# Fitting an antibody to a YokE-like PH domain

How does a binder cover a surface where aromatic rings, charged side chains and bare backbone lie side by side? Burying a ring is generally favorable, but each polar group that loses its water needs a new partner. This is the problem posed by a site on the YokE-like PH domain-containing protein from Microbispora.

Target sequence: MPLPSTVRERCRPFLDPDEVLHYLFPAYTQGANFIFAVTDRTITILHCGAFNRDRPKGVYARLPRATRIGPVNTNLDPVFRCNGMGYRVDDQYVSTILAADAEIAGAPVLPPDPEWET

Starting antibody Fv: VH: QVQLVESGGGLVQPGGSLRLSCAASGLTISDDSMNWVRQAPGKGLEWVSVINYMGYINYADSVKGRFTISRHNSKNTLYLEMNSLRPEDTAVYYCARYENGPYEPTWVWGQGTTVTVSS VL: DIQLTQSPSSLSASVGDRVTITCQASQDILDDLNWYQQKPGKAPKLLIYDASELLTGVPSRFSASGSGTDFTFTISSLQPEDIATYYCQHDGYFFEPRLTFGGGTKVEIK

Predicted starting complex, target first:
């Protein structure tokens, strides 16, 4: 389920006025709450403090859009590592992360299937 | 109809132990962060401890090593086990839940339970 | 650790007066500051969040402003039911979740 429009509106002030917001998802690590805002130009990681999961308080990190968010490990609760930090994410947002990574312009092309996958 | 009700307070000698309970109704304690906050007589509010929905736990320095927060999800009850009690632990103890919503935050507080540590 | 210093610690004012309370943070906390009202024998009640946002149902005579380190809480026209102690409060940073409260301001009617 996408985050409510009120949460989206709270995130907009932390982005450049002309950035186009494509994806928005919450993530968690070590008692802290974050929102990942994926735009046409950046991946902006907003921190929400310990108790305000829907209320961004400031920018934790701002990364180039070409930064990969995944892979997401789904063996247990879904987890990924980004910008040197491990995050947990709700199941419903795993596909959001995959979609965001699939859209990276200039991302490394996967090698031919048989020679790499197994 | 959301409610938090603390219990287990009382009079105890220095060095003693107590376990406080916070029973929840109208909400599920494992869905968000649960806190203990205390207030000594005539004093301000002091945060004591938190357990969040992921099981992450933190304590105020003044109680670390002596107090243990826990929860029992099927009983929908938060606990604070207090050991090695000191006179300065005398306070009203509140459990509190921060409740995120799509529009505005809310805090749900219990009415408190009183702990008195004295000879 | 972030510390919150409230001023004054107590005040007396007449019904209808403007009351102003300040809260100073030991470091920049942006707009991450809340204001609570606590009446004797009762649990605290949230009035204002994110420095200036009035919670639904809170009377409009309450307001607040500020950002960074300096915050102000105002009652534009003090009413008898506003007798209470008021607290500013900040959530913790990043990986150290905690609630930090100011020392409180006791408001009385003279």
């Amino acid at each position: 389920m996408p985050l409510p429009s009120t949460v989206r509106e709270r995130c907009r002030p932390f982005l450049d006025p002309d950035e186009v917001l494509h994806y928005l998802f919450p993530a968690y690590t070590q008692g802290a709450n974050f929102i990942f805002a994926v735009t046409d130009r950046t991946i902006t990681i907003l921190h929400c403090g310990a108790f305000n999961r829907d209320r961004p308080k400031g920018v934790y990190a701002r990364l180039p859009r070409a930064t990969r968010i995944g892979p997401v490990n789904t063996n247990l609760d879904p987890v990924f590592r980004c910008n040197g930090m491990g995050y947990r994410v709700d199941d419903q947002y795993v596909s959001t992360i995959l979609a965001a990574d699939a859209e990276i312009a200039g991302a490394p092309v996967l090698p031919p299937d048989p020679e790499w996958e197994t | 109809q959301v409610q938090l009700v603390e219990s287990g307070g009382g009079l105890v000698q220095p060095g003693g132990s107590l376990r406080l309970s916070c029973a929840a109704s109208g909400l599920t304690i494992s869905d968000d962060s649960m806190n203990w906050v205390r207030q000594a007589p005539g004093k301000g509010l002091e945060w004591v401890s938190v357990i969040n929905y992921m099981g992450y736990i933190n304590y105020a320095d003044s109680v670390k090593g002596r107090f243990t927060i826990s929860r029992h999800n099927s009983k929908n009850t938060l606990y604070l086990e207090m050991n090695s009690l000191r006179p300065e632990d005398t306070a009203v103890y509140y459990c509190a839940r921060y409740e995120n919503g799509p529009y505005e935050p809310t805090w749900v507080w219990g009415q408190g339970t009183t702990v008195t540590v004295s000879s | 650790d972030i510390q919150l210093t409230q001023s004054p610690s107590s005040l007396s004012a007449s019904v209808g007066d403007r009351v102003t309370i300040t809260c100073q943070a030991s470091q920049d906390i942006l707009d991450d500051l809340n204001w609570y009202q606590q009446k004797p024998g009762k649990a605290p009640k949230l009035l204002i969040y994110d420095a200036s946002e009035l919670l639904t149902g809170v009377p409009s005579r309450f307001s607040a402003s500020g950002s960074g380190t300096d915050f102000t809480f105002t009652i534009s026209s003090l009413q008898p039911e506003d007798i209470a102690t008021y607290y500013c409060q900040h959530d913790g940073y990043f990986f150290e979740p905690r609630l930090t409260f100011g020392g409180g301001t006791k408001v009385e009617i003279k």

Binder residues are marked HC (heavy chain) or LC (light chain) and numbered sequentially along each chain; all other residues belong to the target. Every structure and binding outcome here is computed rather than measured, and may be mistaken.

## CDR-H1 and CDR-H2

Trial 1. Does HC Y53L improve binding over the starting design?

Result: No, predicted binding declines. Neither tyrosine nor the smaller leucine at this CDR-H2 position gives a reliable model of the complex, so there are no contacts to explain the difference.

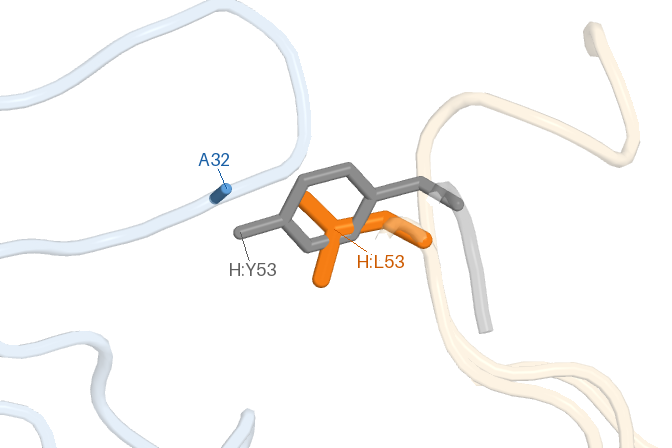
HC Y53L is overlaid near target Ala32, with the old side chain gray, the new one orange and target residues blue. These views use one predicted model apiece and draw its polar contacts as dashes; only those that persist from model to model count as bonds in the text.

Trial 2. Plainly put, does HC Y53R help or harm binding?

Result: It is predicted to help. The previously uncertain complex takes a definite shape, with HC Arg53 packing against and hydrogen bonding to target Tyr28 and forming a salt bridge with Asp90. Arginine's reach and charged tip may offer what tyrosine and leucine cannot. This becomes the parent sequence, the best design so far, on which further mutations are made.

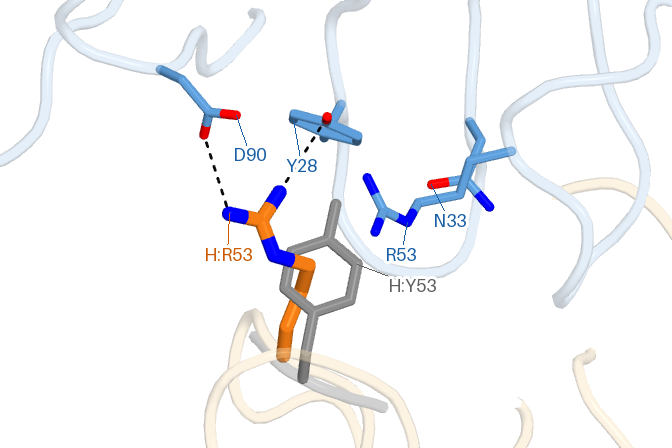
HC Y53R is shown with target Tyr28, Asn33, Arg53 and Asp90.

Trial 3. Is HC D32S likely to make the binder stickier than the parent sequence?

Result: No, it is expected to be far less sticky. HC Asp32 in CDR-H1 forms a salt bridge with target Arg53, and with neutral serine the binder can no longer be placed reliably. That charge pair appears to be an anchor, and the aspartate stays.

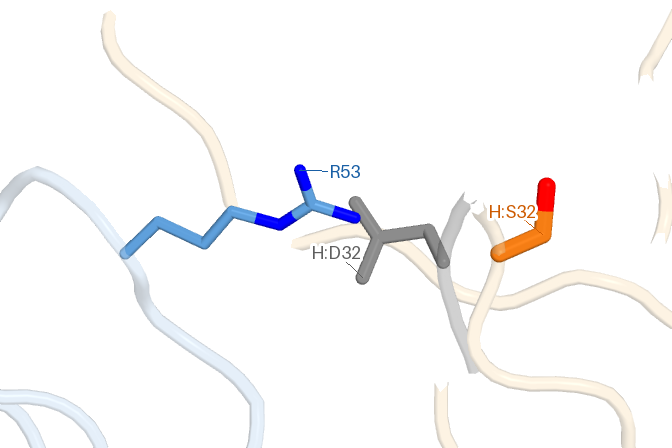
HC D32S is shown beside target Arg53.

Trial 4. Any binding benefit from HC N52D?

Result: Yes, a predicted benefit, and the mutation is kept. HC Asn52 hydrogen bonds to the backbone of target Gln30, whereas HC Asp52 lies against Tyr28 and hydrogen bonds to it. A carboxylate is a good acceptor for a tyrosine hydroxyl, which may explain the gain. Next door, HC Arg53 leaves Tyr28 and Asp90 to bond with Asn33 and pack against target Arg53.

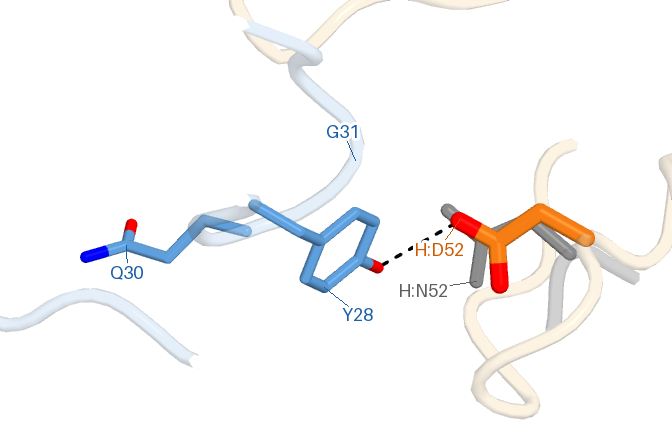
HC N52D is shown with target Tyr28, Gln30 and Gly31.

## CDR-H3 and the light chain

Trial 5. Compared with the parent sequence, do HC Y98R and LC R98W together improve binding?

Result: No, predicted binding declines sharply. HC Tyr98 in CDR-H3 rests against target Phe51 and Asn52, while LC Arg98 in CDR-L3 only grazes Phe51. The double mutant has no dependable binding geometry. Replacing a ring with a charge beside Phe51 is a plausible cause, but the two mutations cannot be judged separately.

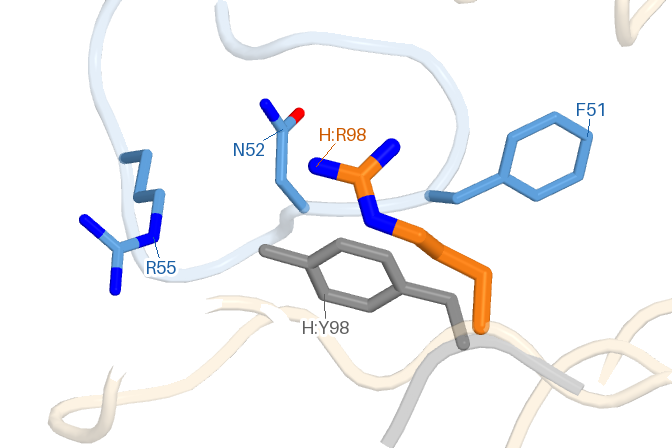
HC Y98R is overlaid near target Phe51, Asn52 and Arg55.

Trial 6. Does LC Y49W help or harm?

Result: Neither, really, according to the prediction. Both rings at this framework position just brush target Arg55, so the larger one adds no evident grip. Elsewhere, LC Pro97 loses its packing against Phe51. The parent sequence keeps its tyrosine.

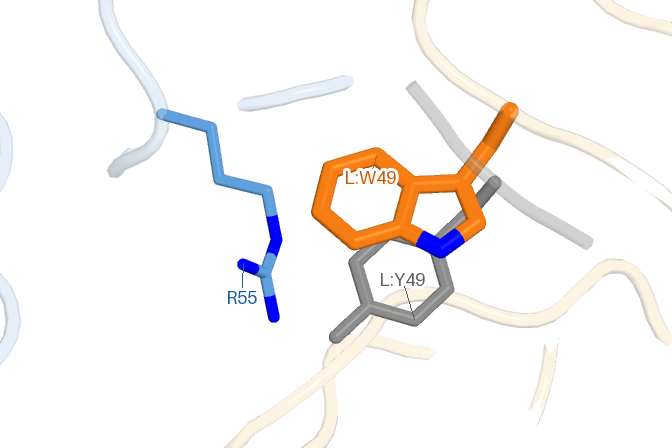
LC Y49W is shown beside target Arg55.

Trial 7. Is HC G101D likely to make the binder stickier?

Result: Yes, it is modelled as stickier and joins the parent sequence. Glycine and aspartate both make only glancing contact with target Asp54, so the gain may come from reshaping CDR-H3. HC Asn100 trades a hydrogen bond to the Phe51 backbone for one to Asp54. HC Pro102 settles against Asp54 and gives up its backbone hydrogen bond to Thr6.

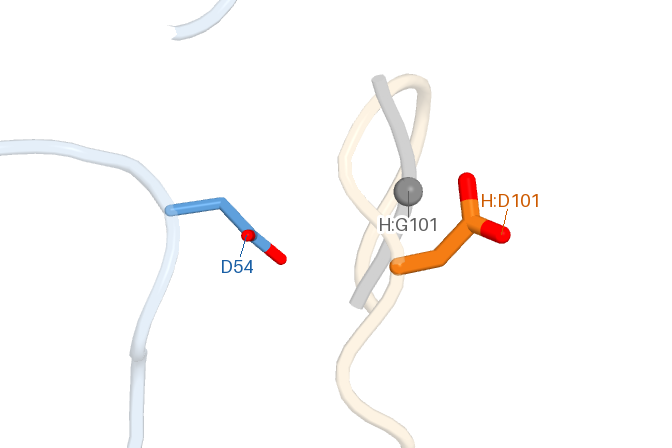
HC G101D is shown beside target Asp54.

Trial 8. Any binding benefit from LC D50R?

Result: None; it is a large predicted liability. LC Asp50 in CDR-L2 forms salt bridges with target Arg55 and Lys57, while arginine merely skims Arg55 and Pro56. LC Leu30 and LC Asp31 also lose their hold on Lys57, although LC Asp91 gains a salt bridge to it. This basic patch probably repels the added positive charge.

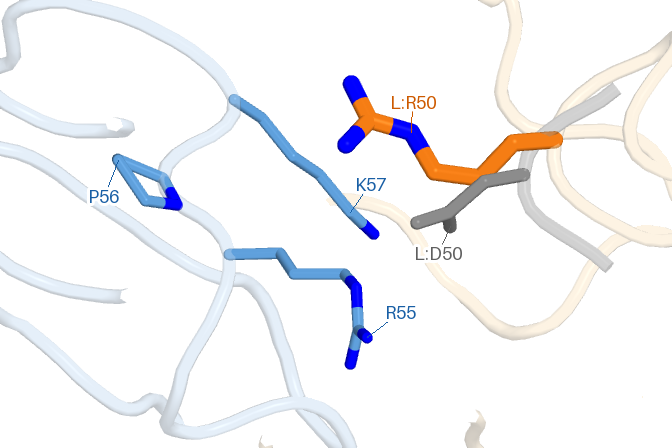
LC D50R is shown with target Arg55, Pro56 and Lys57.

Trial 9. Does the HC N100Y version bind better than the parent sequence?

Result: No, computed binding declines. Tyrosine still packs against target Arg53 and hydrogen bonds to Asp54, but lacks asparagine's bond to the Arg53 backbone. HC Tyr98 also loses a hydrogen bond to Asn52, and HC Pro102 its packing against Pro4 and Asp54. The ring seems too bulky for this close fit between loops.

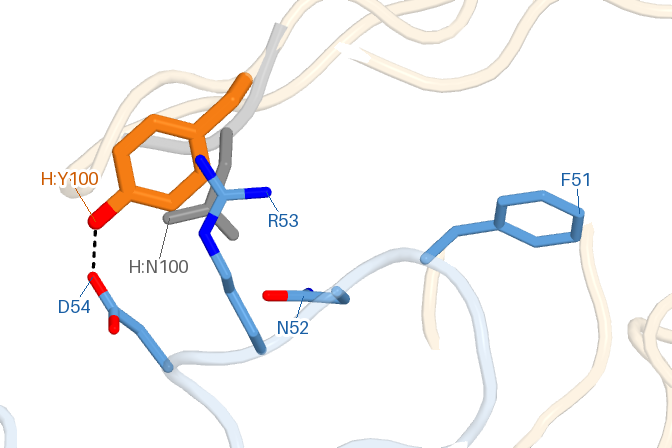
HC N100Y is shown with target Phe51, Asn52, Arg53 and Asp54.

## CDR-H2 and the target's strands

Trial 10. In plain terms, does HC M54R help or harm?

Result: It harms predicted binding badly. HC Met54 lies against target Tyr28 and Arg88. Arginine keeps the Tyr28 contact but loses Arg88, and both it and HC Arg53 form salt bridges with Asp90. Meanwhile, HC Arg53 lets go of target Asn33 and Arg53, and HC Asn100 loses its bond to Asp54. The new charge pairs apparently fail to repay the contacts they displace.

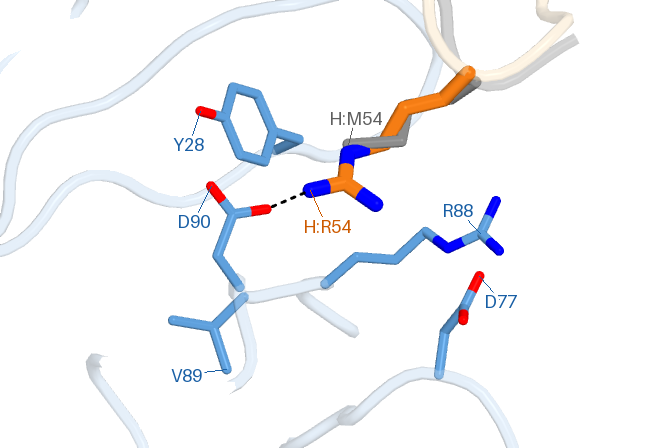
HC M54R is shown with target Tyr28, Arg88 and Asp90.

Trial 11. Is the reversion HC R53Y likely to make the binder stickier?

Result: No, it is predicted to be less sticky. Tyrosine keeps the hydrogen bond to Asn33 and the packing against target Arg53, adds contact with Tyr28 and removes a close pairing of positive charges. These contacts do not explain the decline, but the preference for arginine agrees with trial 2.

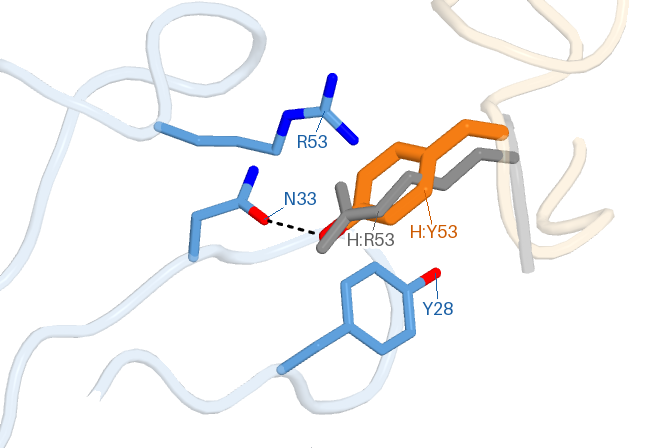
HC R53Y is shown with target Tyr28, Asn33 and Arg53.

## The target loop from Phe51 to Arg55

Trial 12. Any binding benefit from HC Y98L with LC P97A?

Result: None; the pair is a severe liability in the prediction. HC Leu98 still reaches target Phe51 but loses tyrosine's packing and hydrogen bond with Asn52. LC Pro97 sits against Gly31, whereas alanine only brushes Gly31, Ala50 and Phe51. Packing between HC Trp107 and Phe51, and between HC Pro102 and Asp54, also disappears. The smaller side chains probably loosen the fit, though the share of each is unknown.

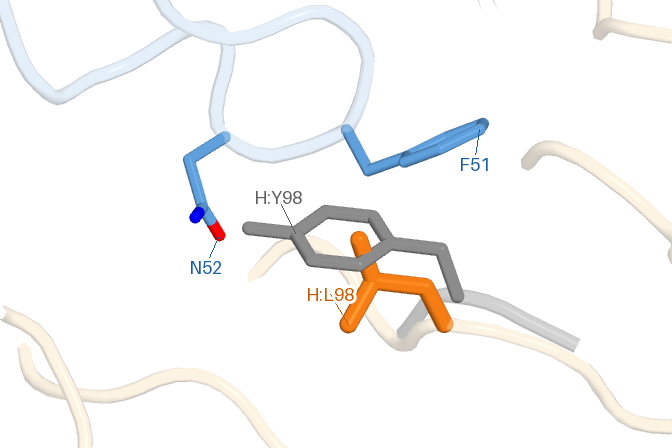
HC Y98L is shown with target Phe51 and Asn52.

Trial 13. Does LC Y49R improve on the parent sequence's binding?

Result: No, modelled binding falls steeply. In the current parent sequence, LC Tyr49 packs against target Arg55. Arginine gains a salt bridge with Asp54 but sits close to Arg10 and Arg55, and CDR-H3 loses hydrogen bonds to Asp54 and Arg10 and packing against Thr6. Since tryptophan is tolerated here, charge is a likelier problem than size.

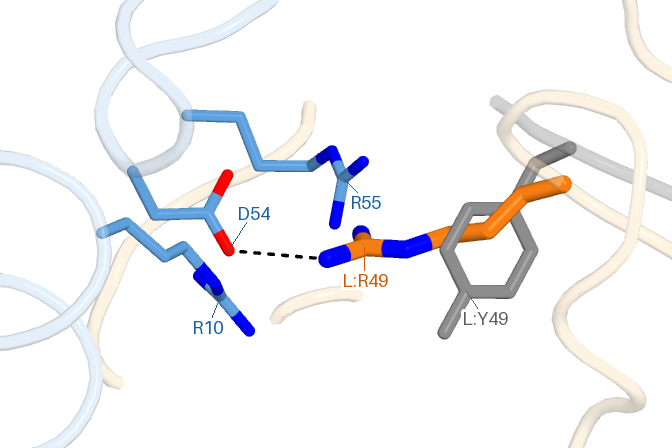
LC Y49R is shown with target Arg10, Asp54 and Arg55.

Trial 14. Does LC D91P help or harm binding?

Result: It is predicted to do great harm. LC Asp91 in CDR-L3 packs against target Phe51, and with proline the model yields no trustworthy complex. Proline removes a charge and restricts the backbone, either of which could disturb the loop beside Phe51.

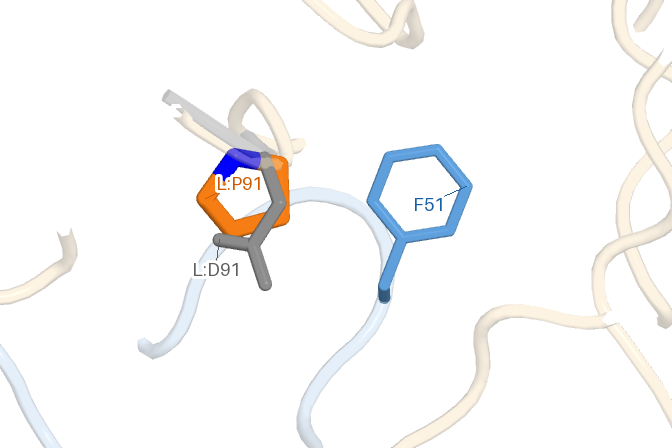
LC D91P is overlaid near target Phe51.

## CDR-H2 and CDR-L3

Trial 15. Is HC D52T likely to make the binder stickier?

Result: No, it is expected to be less sticky. Threonine gives up aspartate's contacts with target Tyr28 and bonds to the Gln30 backbone, as the original asparagine does. HC Arg53 shifts back to Tyr28 and Asp90, and HC Tyr56 loses its packing against Gly31. Two neutral residues behaving alike suggests that the carboxylate sets the favored arrangement.

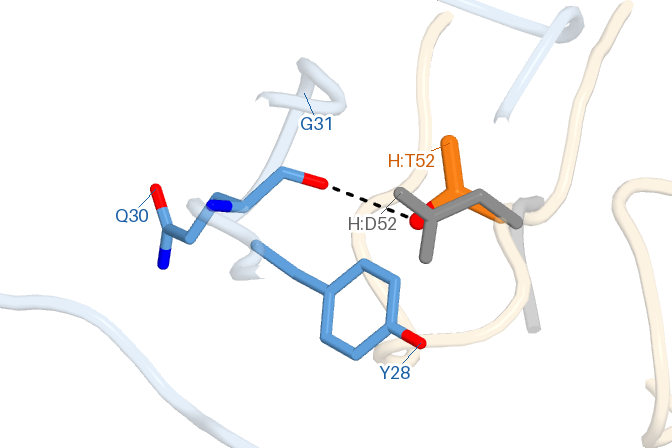
HC D52T is shown with target Tyr28, Gln30 and Gly31.

Trial 16. Any binding benefit from LC F94P with LC L99V?

Result: Yes, a predicted benefit, and both are carried forward. LC Phe94 packs against target His47 and Tyr60, while proline only skims Ala32 and the stretch from His47 to Ala50. LC Val99 keeps leucine's contact with Phe51. LC Tyr93 gains a backbone-to-backbone hydrogen bond with Ala50, and LC Phe95 exchanges Gln30 for His47. A better-seated CDR-L3 may outweigh two losses: LC Tyr49's packing against Arg55 and LC Asp50's salt bridge with Lys57. Neither mutation can be credited alone.

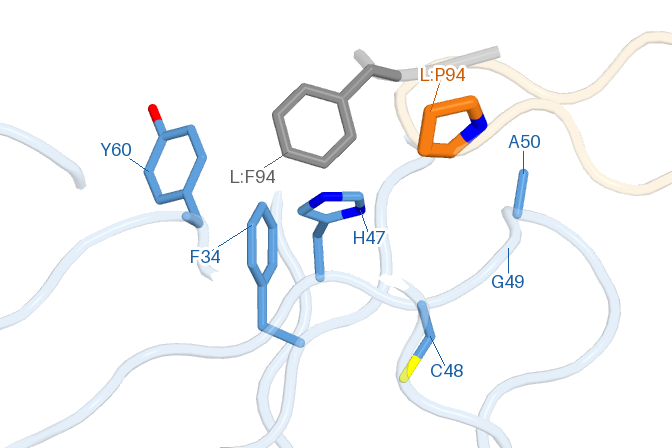
LC F94P is shown with target Phe34, His47, Cys48, Gly49, Ala50 and Tyr60.

Trial 17. Compared with the parent sequence, does HC Y56N improve binding?

Result: No, predicted binding declines greatly. HC Tyr56 covers target Gln30 and Gly31, but asparagine reaches only Gln30. Despite some new contacts elsewhere, HC Asp52 loses Tyr28 and HC Arg53 loses its bond to Asn33. Glycine leaves room for a broad ring against the backbone, and that fit may steady CDR-H2.

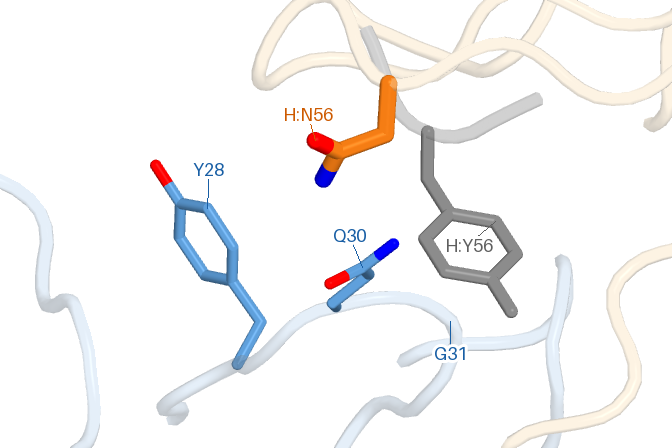
HC Y56N is shown with target Tyr28, Gln30 and Gly31.

## The whole interface

The best design comes from trial 16 and carries HC N52D, HC Y53R, HC G101D, LC F94P and LC L99V. It is predicted to bind far better than the starting design, and its interface is modelled with confidence.

Final sequence: VH: QVQLVESGGGLVQPGGSLRLSCAASGLTISDDSMNWVRQAPGKGLEWVSVIDRMGYINYADSVKGRFTISRHNSKNTLYLEMNSLRPEDTAVYYCARYENDPYEPTWVWGQGTTVTVSS VL: DIQLTQSPSSLSASVGDRVTITCQASQDILDDLNWYQQKPGKAPKLLIYDASELLTGVPSRFSASGSGTDFTFTISSLQPEDIATYYCQHDGYPFEPRVTFGGGTKVEIK

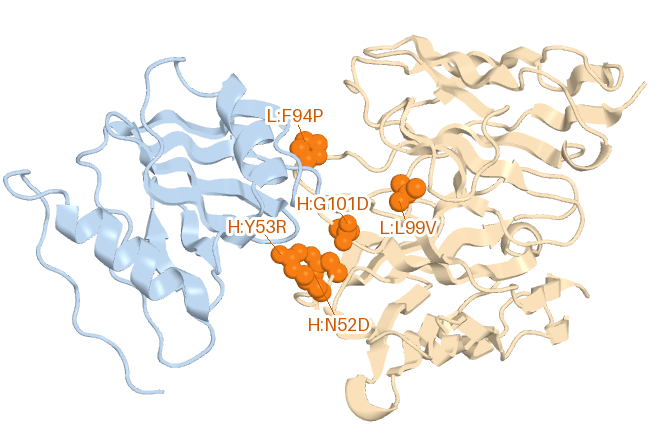
The final complex shows the target in pale blue and the binder in pale orange, with side chains that differ from the start as orange spheres.

What does this target want from a binder? The predictions favor enclosing target Phe51 with both chains, using the rings of HC Tyr98 and HC Trp107 alongside smaller residues such as HC Val50, LC Asp91, LC Pro97 and LC Val99. They also favor acids opposite the target's basic residues: HC Asp32 for Arg53, and LC Asp31, LC Asp32 and LC Asp50 for the patch of Arg55 and Lys57.

In CDR-H2, the preferred set is a carboxylate at HC 52 for Tyr28, arginine at HC 53, uncharged methionine at HC 54 and a ring at HC 56 over Gln30 and Gly31. In CDR-H3, compact, polar HC Asn100 bonds to the target loop, and HC Asp101 seems to help indirectly. The favored CDR-L3 meets Ala50 backbone to backbone and sets LC Phe95 against Phe34, His47 and Tyr60.

The predictions argue against arginine at LC 49, LC 50 or HC 54, even where it creates a salt bridge. They also disfavor a bulky ring at HC 100, proline at LC 91, and shrinking HC 98 and LC 97 together.